# A nanobody against ribosomal protein bS6

The target, small ribosomal subunit protein bS6 from Lentisphaera (possibly one domain of it): MKKYDAIFILNDRKYEDGGEAFSKKVEEQIVSLGGSDVTVKNMGRKQFARAIGKRTSGLYLRFFLNLPEDKVSEFIESYRLDNTVLRTVVYNYEIPENAVTLDLNK

The starting binder, a nanobody: EVQLVESGGGQVETGGSLRLSCQASGSISSISNMAWFRQRPGKEREFVATIKIGSGSTTYGSSVKGRFTISRDNAKSTVYLQMNSLKPEDTAVYYCYALGGFPSSWGQGTQVTVSS

Predicted complex (target, then binder):
Amino acid sequence: MKKYDAIFILNDRKYEDGGEAFSKKVEEQIVSLGGSDVTVKNMGRKQFARAIGKRTSGLYLRFFLNLPEDKVSEFIESYRLDNTVLRTVVYNYEIPENAVTLDLNK
Amino acid sequence: EVQLVESGGGQVETGGSLRLSCQASGSISSISNMAWFRQRPGKEREFVATIKIGSGSTTYGSSVKGRFTISRDNAKSTVYLQMNSLKPEDTAVYYCYALGGFPSSWGQGTQVTVSS
Repeated sequence: MKKYDAIFILNDRKYEDGGEAFSKKVEEQIVSLGGSDVTVKNMGRKQFARAIGKRTSGLYLRFFLNLPEDKVSEFIESYRLDNTVLRTVVYNYEIPENAVTLDLNK
Repeated sequence: EVQLVESGGGQVETGGSLRLSCQASGSISSISNMAWFRQRPGKEREFVATIKIGSGSTTYGSSVKGRFTISRDNAKSTVYLQMNSLKPEDTAVYYCYALGGFPSSWGQGTQVTVSS
């Protein structure tokens, strides 16, 4: 079990509830993979410094979670084909030799 | 608030069986998943089993798959962990976890001791 910080950037036009239902689905997916201690921070709508495709803004959701290390790839892959998810970035706080470059957008 | 009450822990011989229970009470409508974790002596807490409350879909940790079964009784807001073919390595504090629990997602734990 390791600690992760995951940031999702959503197409805000697809999420009239501000991402609440999506957040619950992500939490459920984390626990279904054997995760725990999920905290969700809804960071709201933010303008991009540079457009992502045709989008100039998005809805930012940040998750703090525990997850088995061998389930991280499966977690990320769950959203690869979801075209309403503009970006997913996962940061590990407890792997000094495998630091992941964070894809930071405003 | 959500409160988790665990029961069924105890001492059992190798090869034996135990059934753990975890009853959720309070504002339980927000609970979508319940799970069992355990902490063996000197180890980090590890995943044992999880169940989606709505669908009944289950997932197991590799060390317990085929020996342990998680189940639910939604009318009683209770999940169970049936533990069969117990080994000394299963000796641990077993914790109930509920996604959506508040102020804490965790039960207080129940000790399981498997003797030779």

Numbering is sequential along each chain and follows no antibody scheme. The site spans a helical face of the target (Glu20, Lys24, Lys25, Glu27, Glu28, Val31, Ser32) and nearby loop residues (Met1, Gly34 to Val38). Every structure and outcome here is computed, and no binding has been measured.

Each variant is built on and compared with the template, the best design so far. Mutations are always in the binder, and the residues they touch are the target's.

## CDR1 and its neighbours along the helix

What does N33K do to a CDR1 position where asparagine rests on Val31 and hydrogen-bonds to target Ser32?

Result: The variant scores far below the template and cannot be docked reliably. A long, charged lysine probably suits this uncharged patch poorly.

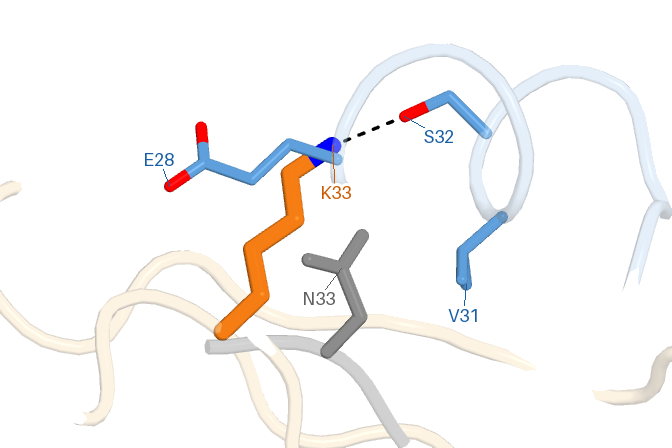
N33K beside target Glu28, Val31 and Ser32, with the old side chain gray, the new one orange and target residues blue. Only one of the repeated predictions is pictured each time, with dashes for its possible hydrogen bonds; some don't hold up in repeat predictions, and the text doesn't count them.

How do S32I, Y97I and L99V fare together? Binder Ser32 touches Glu28. In CDR3, Tyr97 covers Val31 and Ser36 and hydrogen-bonds to the Asp37 backbone, while Leu99 lies against Glu27, Glu28 and Val31.

Result: The predicted effect is strongly negative, and no dependable binding mode emerges. Shorter side chains at 97 and 99 may leave Val31 poorly covered.

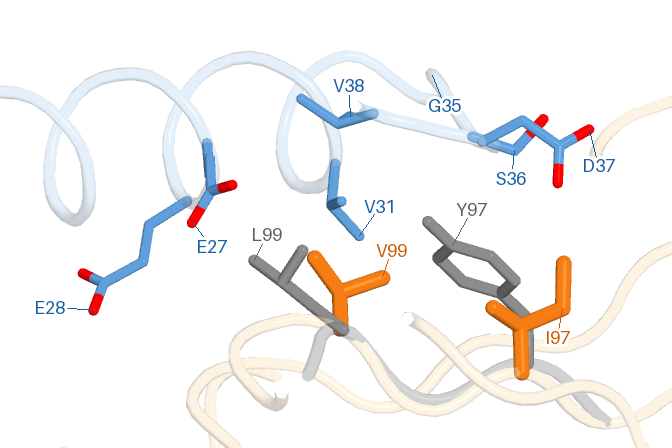
L99V and Y97I overlaid on the template's pose, near target Glu27, Glu28, Val31, Ser36 and Asp37.

What about S32L with Y97H, replacing the serine beside Glu28 and the tyrosine that reaches Asp37?

Result: This pair badly underperforms in silico, with its placement uncertain. Histidine may be too short to reach the Asp37 backbone, and leucine offers Glu28 no polar partner.

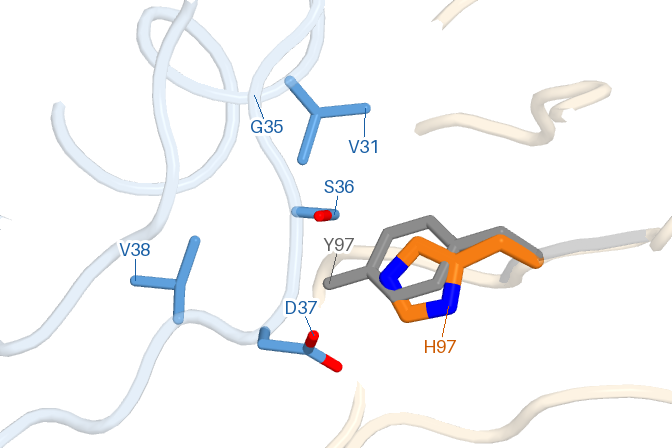
Y97H overlaid on the template's pose, near target Val31, Ser36 and Asp37.

What follows from S32D, T50S and Y97S? These alter the same contacts with Glu28 and the loop, plus CDR2's Thr50, which leans on target Ser32.

Result: A much weaker binder is expected, and its orientation is unresolved. Aspartate could repel Glu28, while serine at 97 gives up the whole aromatic ring.

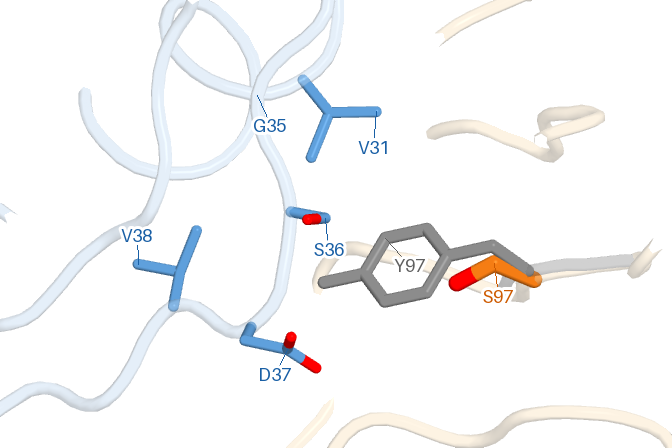
Y97S overlaid on the template's pose, near target Val31, Ser36 and Asp37.

How does S32R combine with G101Y? The serine touches Glu28, and Gly101 in CDR3 has no lasting contact.

Result: The variant outperforms the template in silico and replaces it. Arg32 forms salt bridges with Glu27 and Glu28, and both it and Tyr101 lie against Lys24. Pairing with the glutamates apparently outweighs the nearby positive charge of Lys24, although the two mutations share the credit.

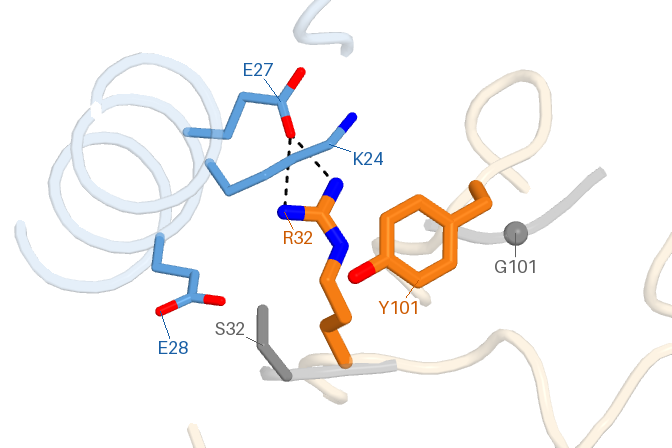
S32R and G101Y with target Lys24, Glu27 and Glu28.

What happens with R32K, N33Y and L99I? Arg32 bridges the glutamates, Asn33 now touches only Val31, and Leu99 spans Glu27, Glu28 and Val31.

Result: The variant falls far below the template in score and has no trustworthy docked position. Lysine keeps the charge but may bridge less well than arginine's broad tip. The shape changes at 33 and 99 could equally be responsible.

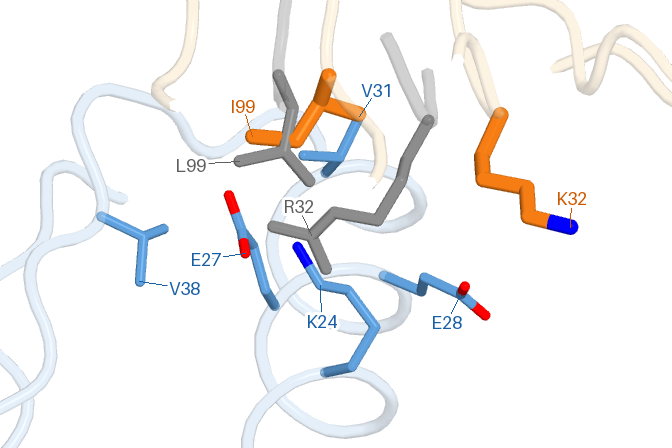
R32K and L99I near target Lys24, Glu27, Glu28 and Val31.

What does N33Q do, lengthening the amide side chain against Val31 by one carbon?

Result: The predicted effect is positive, and this becomes the template. Gln33 keeps the Val31 contact and restores the hydrogen bond to target Ser32, though Thr50 loosens from that serine. Glutamine seems to supply reach without lysine's charge.

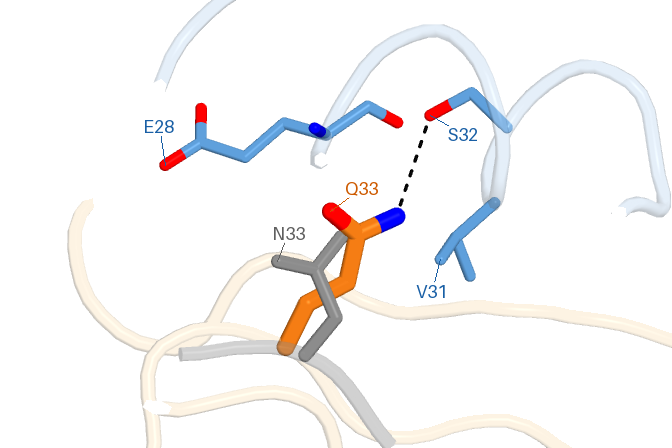
N33Q with target Glu28, Val31 and Ser32.

How does the template respond to R32S, Y97Q and L99Y? Arg32 holds both glutamates and now hydrogen-bonds to the Lys24 backbone, while Tyr97 and Leu99 share Val31.

Result: The variant is expected to bind far more weakly, and the model cannot place it with confidence. Serine cannot form salt bridges, and the other mutations may upset the fit around Val31.

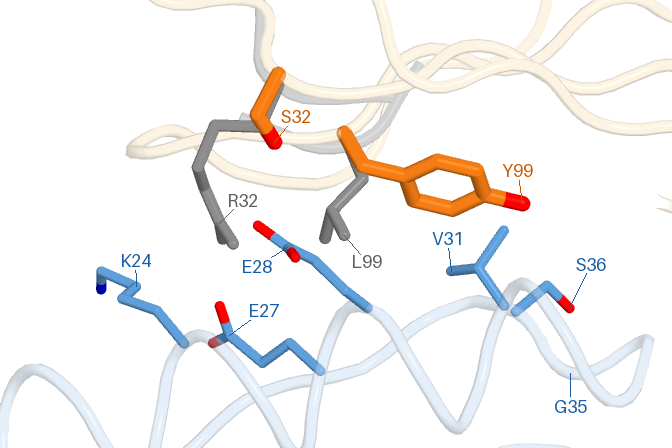
R32S and L99Y overlaid on the template's pose, near target Lys24, Glu27, Glu28 and Val31.

What about R32Y alone, at the residue linking Lys24, Glu27 and Glu28?

Result: It underperforms by a wide margin in silico. Tyr32 still touches Lys24 and Glu27, hydrogen-bonding to the former's backbone and to the latter, but both salt bridges are gone. This single mutation suggests that size and hydrogen bonding cannot replace arginine's charge.

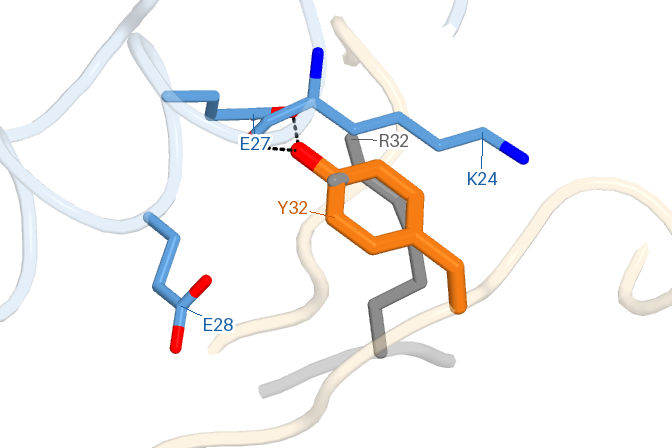
R32Y with target Lys24, Glu27 and Glu28.

## CDR3 and CDR2 around the site

What comes of T50S, Y97F and S104D? Thr50 grazes Val31 and target Ser32, Tyr97 bonds to the Asp37 backbone, and Ser104 brushes Asp37 and Val38.

Result: The predicted effect is large and negative, leaving the arrangement of the complex unclear. Phenylalanine lacks tyrosine's hydrogen-bonding hydroxyl, and Asp104 may repel Asp37.

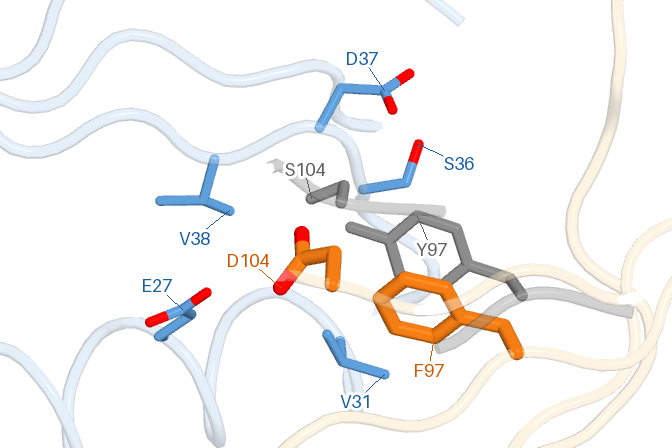
Y97F and S104D near target Val31, Ser36, Asp37 and Val38.

Do G100L, F102Y and P103G matter, given that none of these CDR3 positions holds a steady contact?

Result: The variant scores above the template and takes its place. Tyr102 only skims Lys24, and Leu100 and Gly103 stay clear of the target. Elsewhere, binder Lys52 gains a salt bridge with Glu28, while Tyr101 hydrogen-bonds to Glu20 and, through its own backbone, to Lys24. The mutations may act together by reshaping the loop.

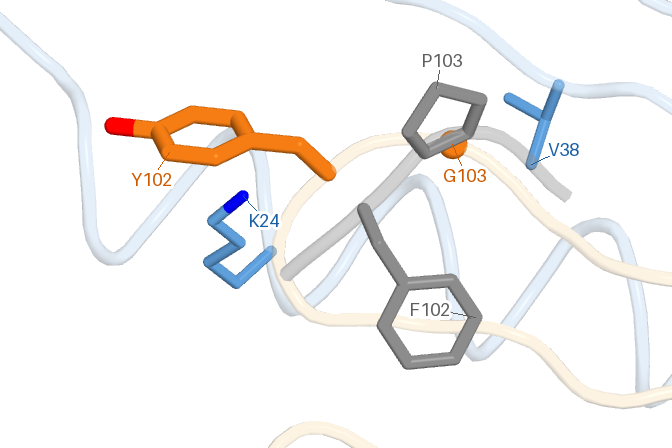
F102Y and P103G near target Lys24 and Val38.

What is the effect of G54S, at a CDR2 glycine with no regular partner on the target?

Result: The score is essentially unchanged, and the template stays. Ser54 also makes no lasting contact, which probably explains the indifference.

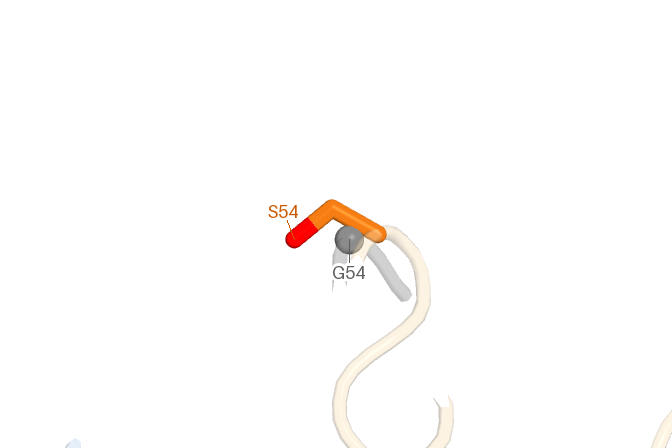
G54S, with no target residue close enough to be drawn.

How do L99F and Y101N fare? Leu99 sits against Glu27, Glu28 and Val31, and Tyr101 engages Glu20 and Lys24.

Result: Much weaker binding is predicted, with no well-defined docking. Phenylalanine may crowd the helix, and asparagine is probably too short to reach Glu20.

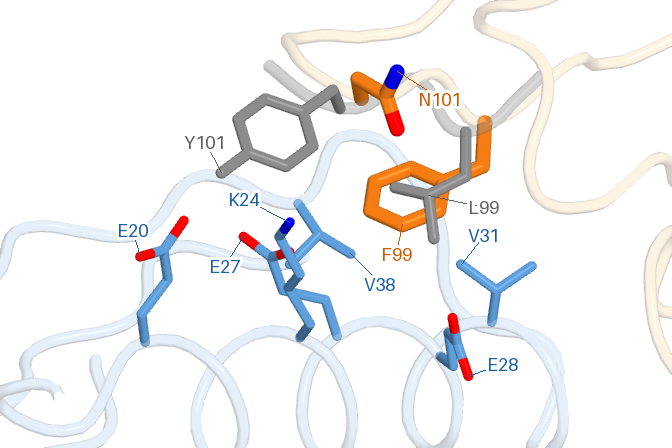
L99F and Y101N near target Glu20, Lys24, Glu27, Glu28 and Val31.

What about T50Y with L99R? Thr50 again rests on target Ser32, and Leu99 lies between Val31 and the glutamates.

Result: The pair scores well below the template, a large drop, and its position on the target is uncertain. Despite the nearby acids, arginine may fit poorly against Val31, or Tyr50 may be too bulky.

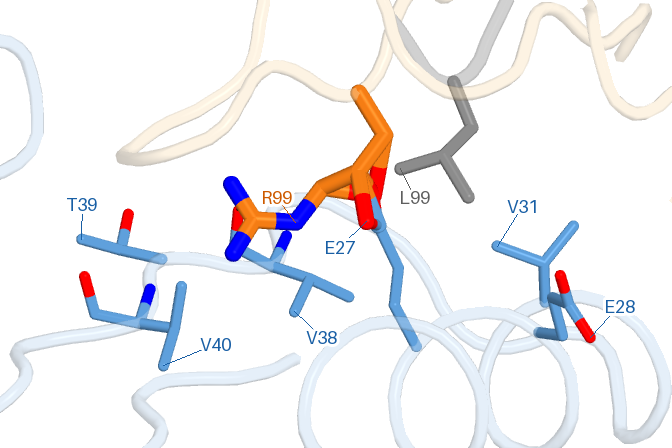
L99R near target Glu27, Glu28, Val31 and Val38.

## The charged face of the helix

What do R32N, Q33S and K52H change? Arg32 pairs with both glutamates, Gln33 contacts Val31 and target Ser32, and Lys52 pairs with Glu28.

Result: The variant heavily underperforms in silico. Asn32 hydrogen-bonds to Glu28 and His52 touches it, but neither forms a salt bridge, and Ser33 loses steady contact. Shorter, largely neutral side chains seem a poor match for this acidic patch.

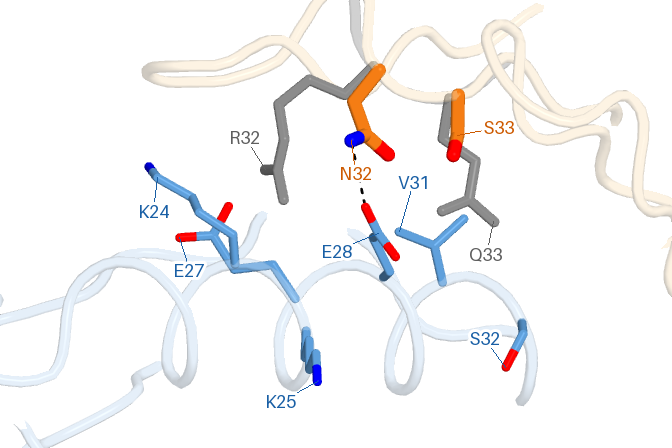
R32N and Q33S with target Lys24, Glu27, Glu28, Val31 and Ser32.

What does Y102K do, where the tyrosine lightly brushes Lys24?

Result: The predicted effect is neutral, so the template is kept. Lys102 has no stable contact, suggesting that this side chain contributes little directly.

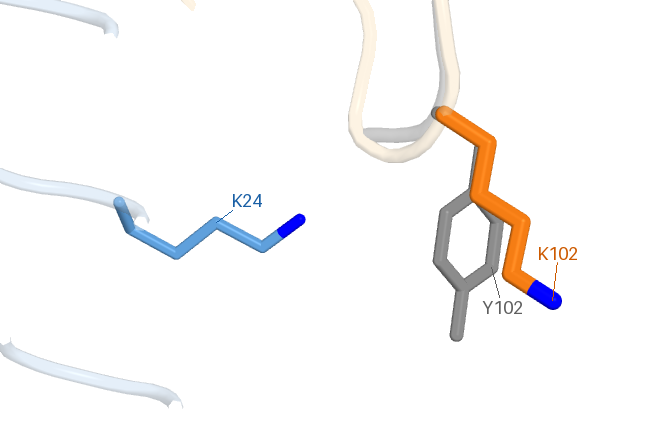
Y102K near target Lys24.

How do Q33L, Y101W and S104A play out? Gln33 hydrogen-bonds to target Ser32 beside Val31, Tyr101 bonds to Glu20 and Lys24, and Ser104 grazes Asp37.

Result: A far weaker binder is expected. Leu33 still touches Val31 and Trp101 keeps the Lys24 contacts, but the hydrogen bonds to target Ser32 and Glu20 disappear. Ala104 has no steady contact, and binder Glu44 loses a bond to the Met1 backbone. Nonpolar contact alone appears insufficient.

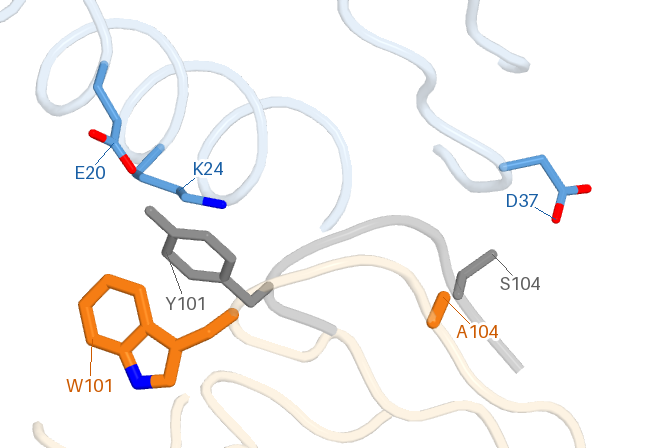
Y101W and S104A with target Glu20, Lys24 and Asp37.

What follows from R32S, A35L and Y102F? Arg32 holds the glutamates, while Ala35 and Tyr102 just skim Val31 and Lys24, respectively.

Result: The predicted effect is sharply negative, and no reliable complex forms in the model. Losing arginine's salt bridges is a likely cause, and Leu35 may also crowd Val31.

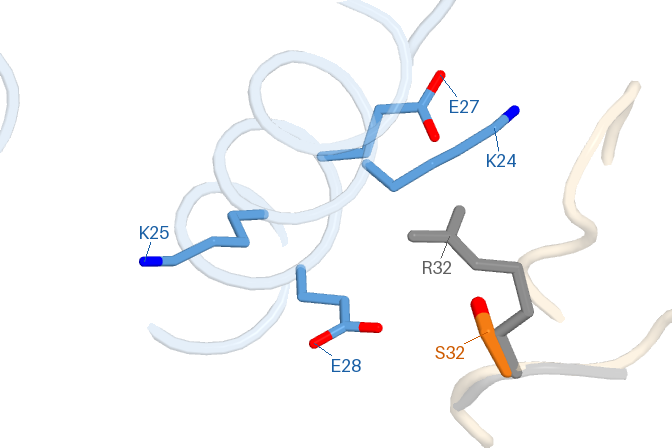
R32S overlaid on the template's pose, near target Lys24, Glu27 and Glu28.

And R32T, T50P and Y101W, replacing the partners of the glutamate pair, target Ser32 and Glu20?

Result: This variant scores far below the template, with its docking unsettled. Threonine removes the charge, tryptophan lacks the hydroxyl, and proline may distort the strand at 50. Their effects cannot be separated.

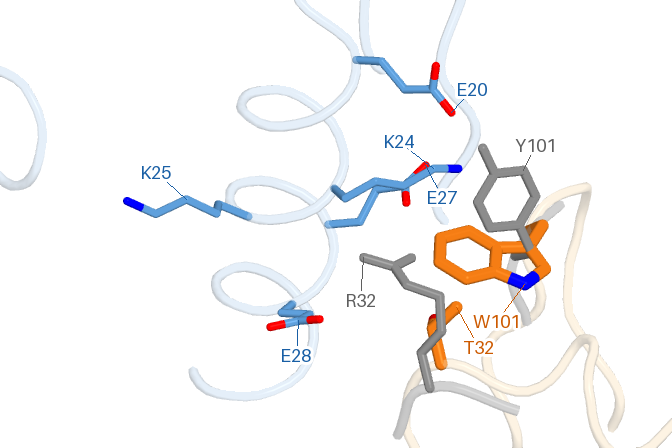
R32T and Y101W overlaid on the template's pose, near target Glu20, Lys24, Glu27 and Glu28.

## What the target wants

The best design carries S32R, N33Q, G100L, G101Y, F102Y and P103G: EVQLVESGGGQVETGGSLRLSCQASGSISSIRQMAWFRQRPGKEREFVATIKIGSGSTTYGSSVKGRFTISRDNAKSTVYLQMNSLKPEDTAVYYCYALLYYGSSWGQGTQVTVSS

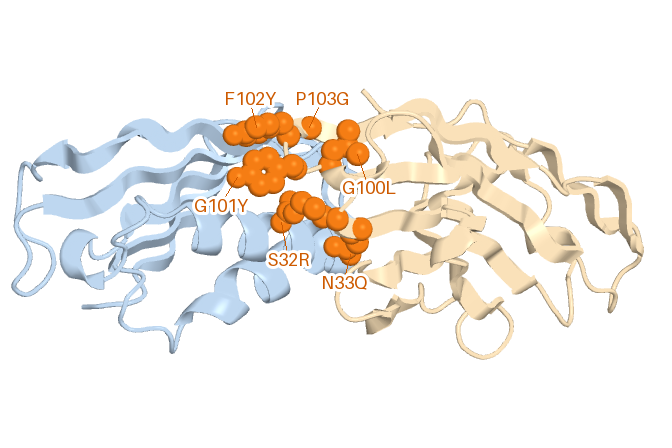
The final complex, with the target pale blue, the binder pale orange and side chains that differ from the start as orange spheres.

This design is predicted to be a much stronger binder than the start, with moderate confidence in its interface.

On the helix, the predictions favor long, positive side chains facing the glutamates: Arg32 for Glu27 and Glu28, and Lys52 for Glu28. They favor a neutral amide with reach, Gln33, beside Val31 and target Ser32, and Tyr101 to lie on Lys24 and bond to Glu20.

They also favor keeping Tyr97 and Leu99 over Val31, and Thr50 against target Ser32. Every variant altering these fares much worse, though always with other mutations present. Framework residues Phe37, Glu44, Phe47 and Trp106 meet the target's loops but are never varied. Positions 54 and 102 tolerate the single substitutions tried.

The predictions argue against removing the charge at 32, putting lysine at 33, reshaping the side chains around Val31, or trading hydrogen bonds for nonpolar bulk.